# Fitting an antibody to the helical face of PrrA

How does a binder grip a surface where positive and negative charges crowd around a few nonpolar side chains? Any charge it covers loses contact with water and needs a partner in return. That is the problem posed by a mostly helical site on PrrA, a transcriptional regulatory protein from Mycobacterium kansasii.

Target sequence: MVETGRRRASINGIEIQLTRREFDLLAVLAQHATEILSRARLLELVWGNSHFAADTRVVDAFIDSVRSKLDLVCGPRLLHTVPSAGFVLRVQQ

Starting antibody Fv: VH: EVKLVESGGGLVQPGGSRKLSCAASGFTFSYVRMAWVRQAPGKGPEWVAFISRDSENIYYADTVTGRFTISRENAKNTLYLEMSSLRSEDTAMYYCARTKPFEGPFGPYDYWGQGTSVTVSS VL: DVVMTQTPLSLPVSLGDQASISCRSSQSLNQYDDDDYLHWYLQKPGQSPKLLIYKASNRFSGVPDRFSGSGSGTDFTLKISRVEAEDLGVYFCSQNTFNPPTFGGGTKLEIK

Predicted structure:
């Protein structure tokens, strides 16, 4: 699904066009598939600076952008919000 | 063709309330993030509020927080702005705007409605 | 809030002239991604704003190629290679990178 070296993402052979940071976010979520990642954790893992933790709205903006692109090509939703806890990449039951 | 039509404006006394509506057509409304942007006479636009596709993420300008509520009904292709405790500085043309889809997390507002005027007069 | 400063405030031109409008942001607009989320709009009298250029240099659908955008970080420029009567109005730059999104105060393009 995610080709880190080529910076490419696909679902069922359909390539998804992502910005550099959108790709980084999806790659982190895919590496931690089924694990709930908090906004603070995602900010640290993707942007590498915990001092941006006060600006967690950036995470929401990138999550919404990536989710909309995934939802376009995949029937079942993959990127889920867990209220108050964070976000997780998994196949929904 | 993409079309956004605002309604619900008018003259209001300070402290009053109004509910604005924006009817959307010509695109799949539920795929698009929406905003309200206002413009006071002779001034540049000022962002008011933002709502994500499924209403999970909602943000307000500091100048309206606690007084304004953005909402959407995707089944009716309609965006709303409930305004309360109105002040003279809220006097403006209010525009409904959509974020250009698939242009990253901070894309532009690619289509705007014609606006509806709200005048708060003492 | 990120302040967007446009210069000049008024730009009188003759038809056929080249026009150049500057927009400066108080913070770098590519902080969270490689793209500069700087957008240009034209507002004609009695109309709502219309998108011209998005992400610094991309022309929106239907925008003539005499419009071009350039710059990165904090300094951005909109150029019109040959001004036509339909280009007259107020130009706004806008940043969406930081909350809240903010707009410049505008540059009025008018016939001298």

All structures and binding changes here come from a model's assessment of each mutant's interface, so they are computed rather than measured. Binder residues are labelled VH or VL and numbered sequentially along each chain; unlabelled residues belong to the target. Each mutant is built on, and compared with, the best design so far: the baseline.

## The CDR-L1 and CDR-H3 edges

Q: VL D34 forms a salt bridge with R20, while VH G107 has no lasting contact. What do VL D34W and VH G107S do?

A: Predicted affinity increases, and this mutant becomes the baseline. The tryptophan lies against R20, and VL Y32 gains a backbone hydrogen bond to R21. VH D54 loses its salt bridge to R77, but VH R53 escapes that arginine's like charge. The R20 bridge appears dispensable, though neither replacement is isolated.

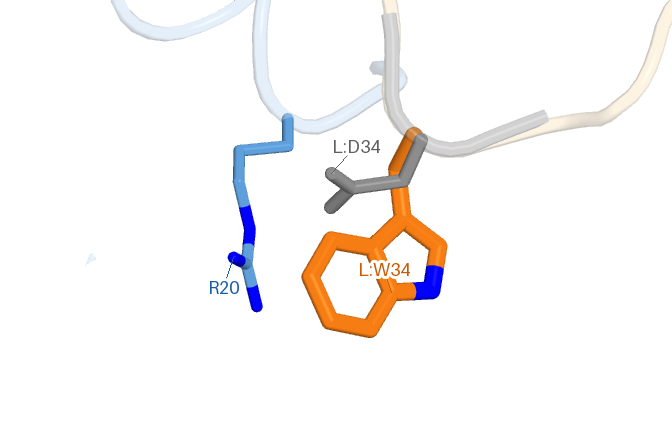
VL D34W beside R20, with the old side chain gray, the new one orange and the target blue. These views use one predicted model apiece and draw its polar contacts as dashes; a bond that most other predictions lack is treated as absent in the text.

Q: VH F102 rests on S68 and L72, and VL F98 grazes R57. How do VH F102Y and VL F98L fare?

A: Computed binding is about the same, so the baseline stays. The tyrosine also reaches K69, and the leucine meets R57 and makes a backbone hydrogen bond to it. These extra contacts bring no evident benefit.

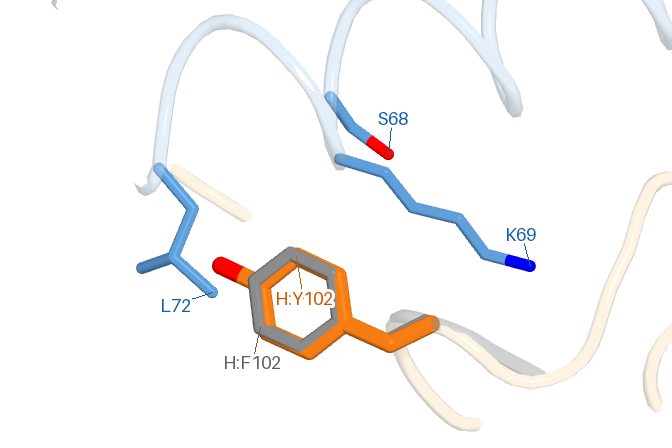
VH F102Y with S68, K69 and L72.

Q: VH R33 pairs with D64, VH G104 brushes E22 and S65, and VL D35 skims T19. What about VH R33Y, VH G104F and VL D35S?

A: Predicted affinity decreases sharply, and the model cannot place the antibody reliably. Losing the charge opposite D64 is a plausible cause, as is crowding where the glycine was.

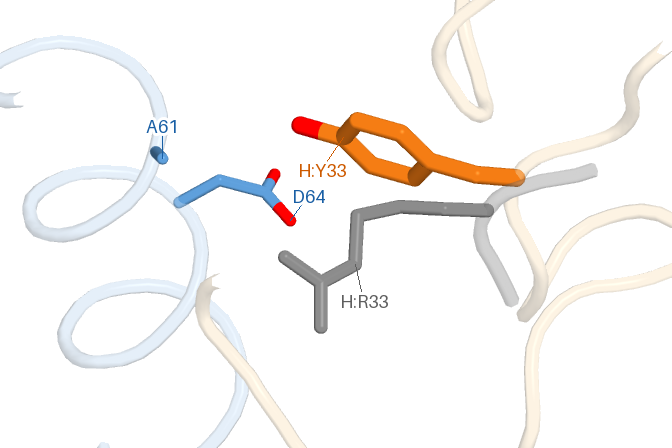
VH R33Y with A61 and D64.

Q: Suppose VH F102Y and VL F98L return, joined by VL D35L at the faint T19 contact and VL P100I at a proline with no regular partner?

A: The modelled interface improves, and all four replacements enter the baseline. VL L35 settles against T19, VL L98 against R57 and V58, and VL I100 just reaches R57. VH Y102 adds K69, while VH Y59 loses its D60 hydrogen bond and VL N99 leaves R57. Since the returning pair is neutral alone, the gain probably depends on one or both added nonpolar residues.

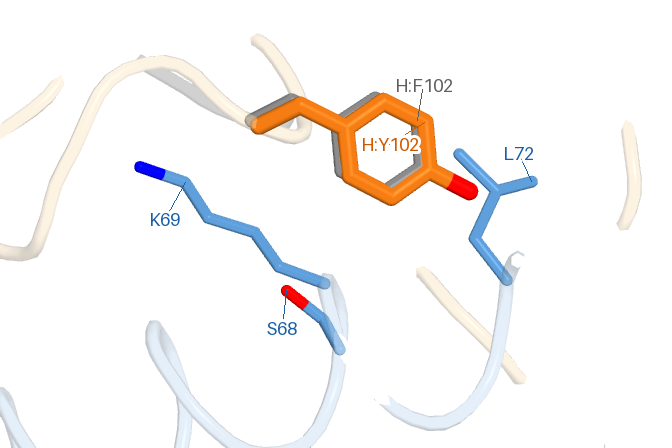
VH F102Y beside S68, K69 and L72.

## Around the helix from A61 to S68

Q: VH R53 bridges to D64 and D71, VH P105 covers A61, F62 and S65, VL L98 meets R57 and V58, and VH E103 has no stable contact. What follows from VH R53G, VH E103Y, VH P105Y and VL L98V?

A: The mutant is strongly disfavored by the calculation, with no dependable binding geometry. It may suffer both from removing a partner for two acids and from forcing a large ring against the helix.

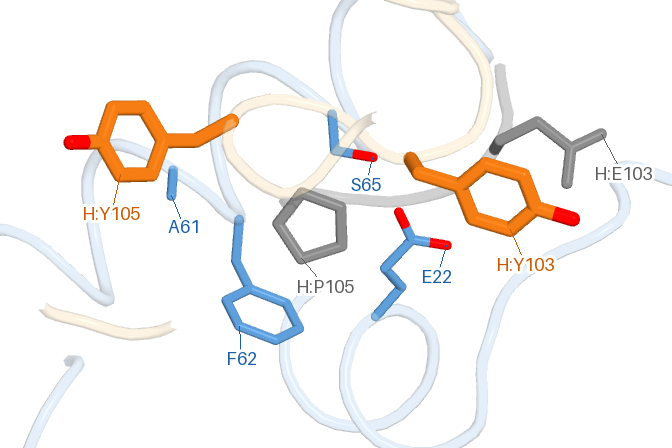
VH P105Y and VH E103Y laid onto the earlier pose, with E22, A61, F62 and S65.

Q: VH Y102 touches S68, K69 and L72, VL W34 touches R20 and R21, and VL L35 touches T19. What if VH Y102F, VL W34D and VL L35D restore the original residues?

A: Predicted affinity is essentially unchanged, and the baseline is kept. The phenylalanine holds the same neighbors, the R20 salt bridge returns and the T19 contact fades. VH Y31 gains L72, while VL Y32 loses its bond to R21. These positions seem tolerant, although opposing effects could cancel.

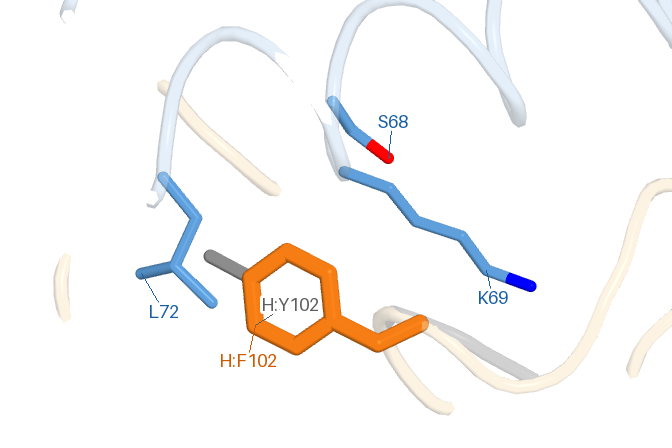
VH Y102F with S68, K69 and L72.

Q: VH Y31 lightly touches S68 and D71, and VH P105 sits over A61, F62 and S65. How are VH Y31F and VH P105D received?

A: Computed binding goes down steeply, leaving the antibody's placement uncertain. The aspartate is the likelier cause, since burying a charge against alanine and phenylalanine is costly.

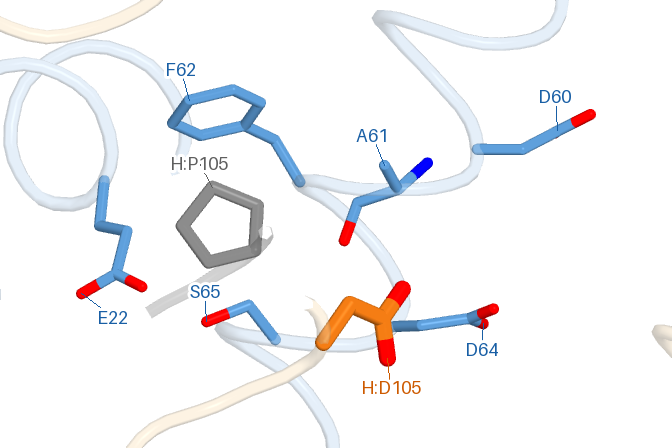
VH P105D with E22, D60, A61, F62, D64 and S65.

Q: VL Y32 contacts V58 and makes backbone hydrogen bonds to R21 and W47, while VH R53 pairs with D64 and D71. VH Y31 skims S68 and D71, and VL N99 skims A61. What comes of VH Y31L, VH R53Y, VL Y32L and VL N99Y?

A: The modelled interface deteriorates badly. VL L32 gains F52 but loses the W47 bond, VH Y53 hydrogen-bonds to R67, and VL Y99 bonds to D64 and the backbone of D60 and A61. However, the VH R53 salt bridges disappear, as does the one from VH R33 to D64. Neutral hydrogen bonds may be poor substitutes for those charge pairs.

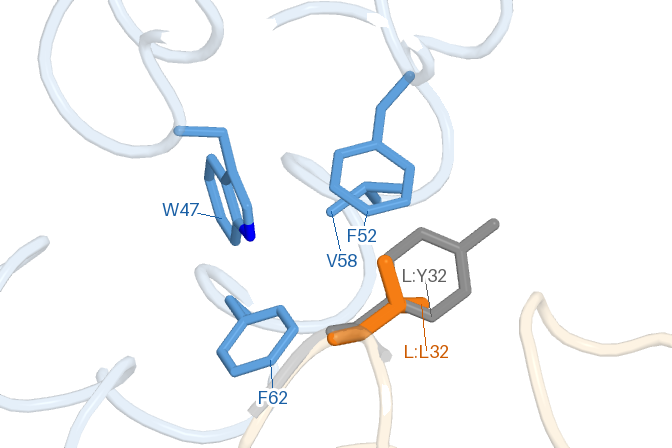
VL Y32L with W47, F52, V58 and F62.

Q: VL D33 hydrogen-bonds to T19 and the R21 backbone, VL W34 lies along R20 and R21, and VH R33 pairs with D64. What happens with VH R33T, VL D33N and VL W34Y?

A: This mutant is predicted to bind far worse, and no convincing complex emerges. Threonine cannot form the salt bridge, and asparagine generally accepts hydrogen bonds less strongly than aspartate, so either lost charge could matter.

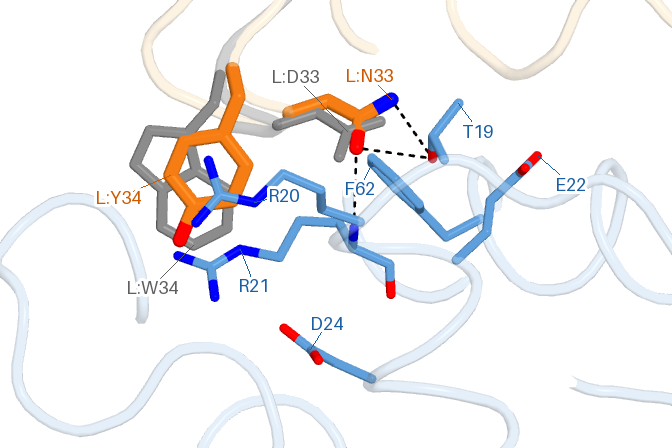
VL D33N and VL W34Y with T19, R20, R21, E22, D24 and F62.

Q: VH G104 brushes E22, S65 and K69, next to VH P105 on A61, F62 and S65. How does the loop respond to VH G104Q and VH P105V?

A: Predicted affinity decreases. Both new residues keep the old contacts, but VH Y102 comes away from S68 and K69. Glycine and proline have unusual backbone preferences, so replacing them may reshape the loop.

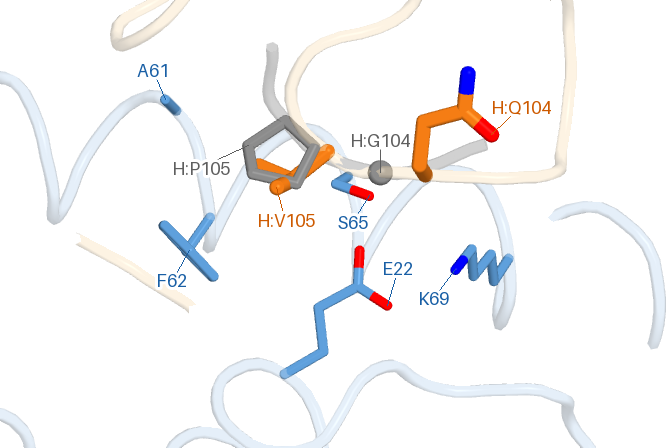
VH P105V and VH G104Q with E22, A61, F62, S65 and K69.

## CDR-H2 and the surface around V58

Q: VH Y59 leans on R57, VL L35 on T19, and VL L98 on R57 and V58, while VL N99 grazes A61. What is the effect of VH Y59I, VL L35V, VL L98R and VL N99D?

A: Computed binding goes down. VL R98 gains a salt bridge to D55 and VL V35 keeps T19, but VH I59 scarcely reaches R57. VH D54 and VH E56 both lose R67, and the latter also loses T81. Those losses may outweigh the new charge pair.

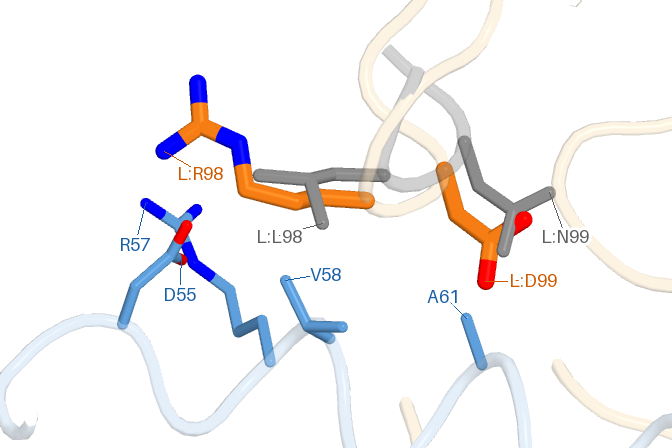
VL L98R and VL N99D with D55, R57, V58 and A61.

Q: VH R53 pairs with D64 and D71, VH N57 meets D60, VH F106 covers A61 and F62, and VL Y32 contacts R21, W47 and V58. Where do VH R53E, VH N57A, VH F106Y and VL Y32F lead?

A: The combination is heavily disfavored by the calculation. Both aromatic replacements keep their contacts, and VL F32 adds F52 and F62. VH E53 only hydrogen-bonds to S68, VH A57 leaves D60, and VH E56 loses R67 and T81. Reversing a charge near two target acids is the likeliest explanation.

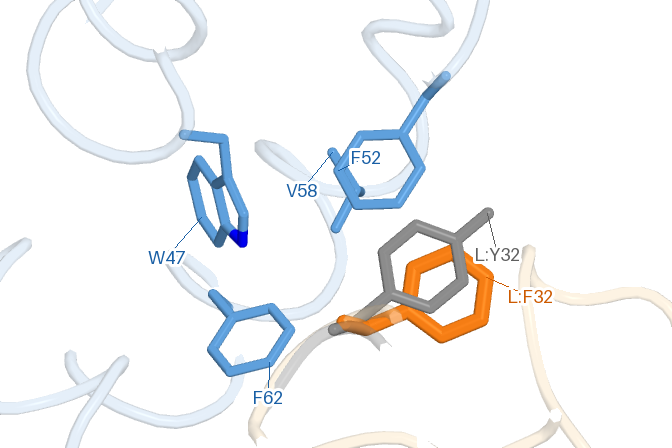
VL Y32F with W47, F52, V58 and F62.

## The T19 and F62 region, and the binder's periphery

Q: VH F106 and VL D33 both touch F62, and the aspartate also bonds to T19 and the R21 backbone. What do VH F106W and VL D33Y bring?

A: Predicted affinity decreases greatly, and the model finds no trustworthy arrangement. The aspartate appears to cap the start of a target helix, a job that suits a small acid. The larger rings may also crowd F62.

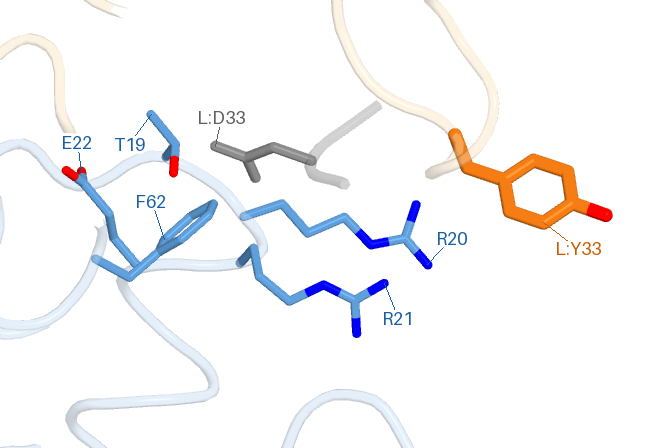
VL D33Y laid onto the earlier pose, with T19, R20, R21, E22 and F62.

Q: VH Y31 only grazes S68 and D71, and neither VH D110 nor VL P101 consistently reaches the target. How do VH Y31G, VH D110S and VL P101L fare?

A: Computed binding goes up, making this the new baseline. None of the new residues holds a target contact. VH R53 loses its D71 bridge, VH Y102 leaves K69, and VH R33 sits less snugly on D64 while keeping its salt bridge. The contacts do not explain the gain.

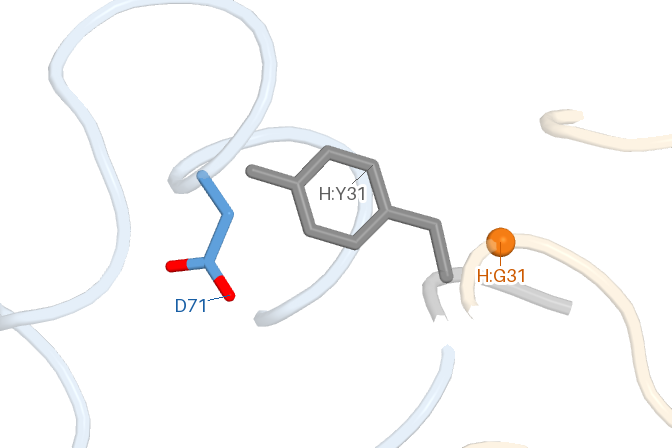
VH Y31G with D71.

Q: VH R53 pairs with D64, VH E56 with R67 and T81, VH F106 covers A61 and F62, and VL D33 bonds to T19 and R21. What about VH R53Y, VH E56S, VH F106W and VL D33K?

A: The mutant is predicted to bind much worse, without a well-defined orientation. Removing two salt-bridging side chains and putting a lysine near R20 and R21 could each contribute.

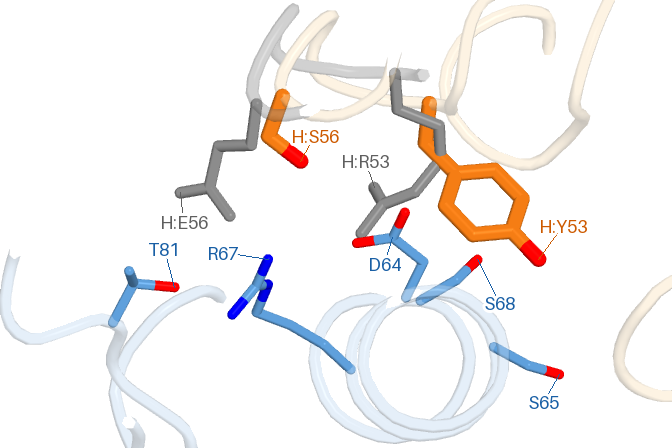
VH R53Y and VH E56S with D64, S65, R67, S68 and T81.

Q: VH S52 has no persistent contact, while VH F106 and VL D33 share F62. What results from VH S52A, VH F106V and VL D33M?

A: Computed binding goes down sharply, and the complex cannot be modelled with confidence. Methionine is unlikely to reproduce the hydrogen bonds to T19 and R21, and valine may cover too little of A61 and F62.

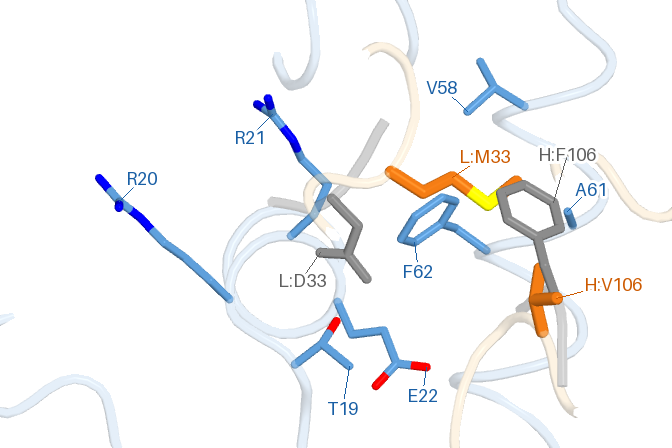
VL D33M and VH F106V laid onto the earlier pose, with T19, R20, R21, E22, V58, A61 and F62.

## The whole interface

The best design carries VH Y31G, VH F102Y, VH G107S and VH D110S, together with VL D34W, VL D35L, VL F98L, VL P100I and VL P101L. It is predicted to bind far better than the starting antibody, through a confidently modelled interface.

Final sequence: VH: EVKLVESGGGLVQPGGSRKLSCAASGFTFSGVRMAWVRQAPGKGPEWVAFISRDSENIYYADTVTGRFTISRENAKNTLYLEMSSLRSEDTAMYYCARTKPYEGPFSPYSYWGQGTSVTVSS VL: DVVMTQTPLSLPVSLGDQASISCRSSQSLNQYDWLDYLHWYLQKPGQSPKLLIYKASNRFSGVPDRFSGSGSGTDFTLKISRVEAEDLGVYFCSQNTLNILTFGGGTKLEIK

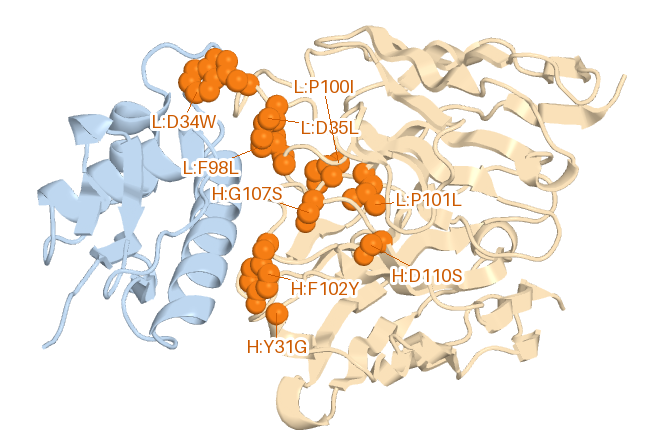
The final complex, with the target pale blue, the binder pale orange and side chains that differ from the start as orange spheres.

The predictions favor a nonpolar center flanked by matched polar groups. VH P105 and VH F106 cover A61 and F62, and the ring of VL Y32 meets F52, V58 and F62. VH R33 and VH R53 supply positive charge to D64, VH D54 and VH E56 supply negative charge to R67, and VL D33 offers a small acid to T19 and the R21 backbone. Because replacements come in groups, each residue's importance remains an inference.

The edges allow more freedom. Favored designs accept tryptophan at VL 34, leucine at VL 35 and VL 98, and either phenylalanine or tyrosine at VH 102. The predictions argue against removing the arginines facing D64, replacing VL D33, altering the ring at VH 106, or putting bulk or charge at VH 105.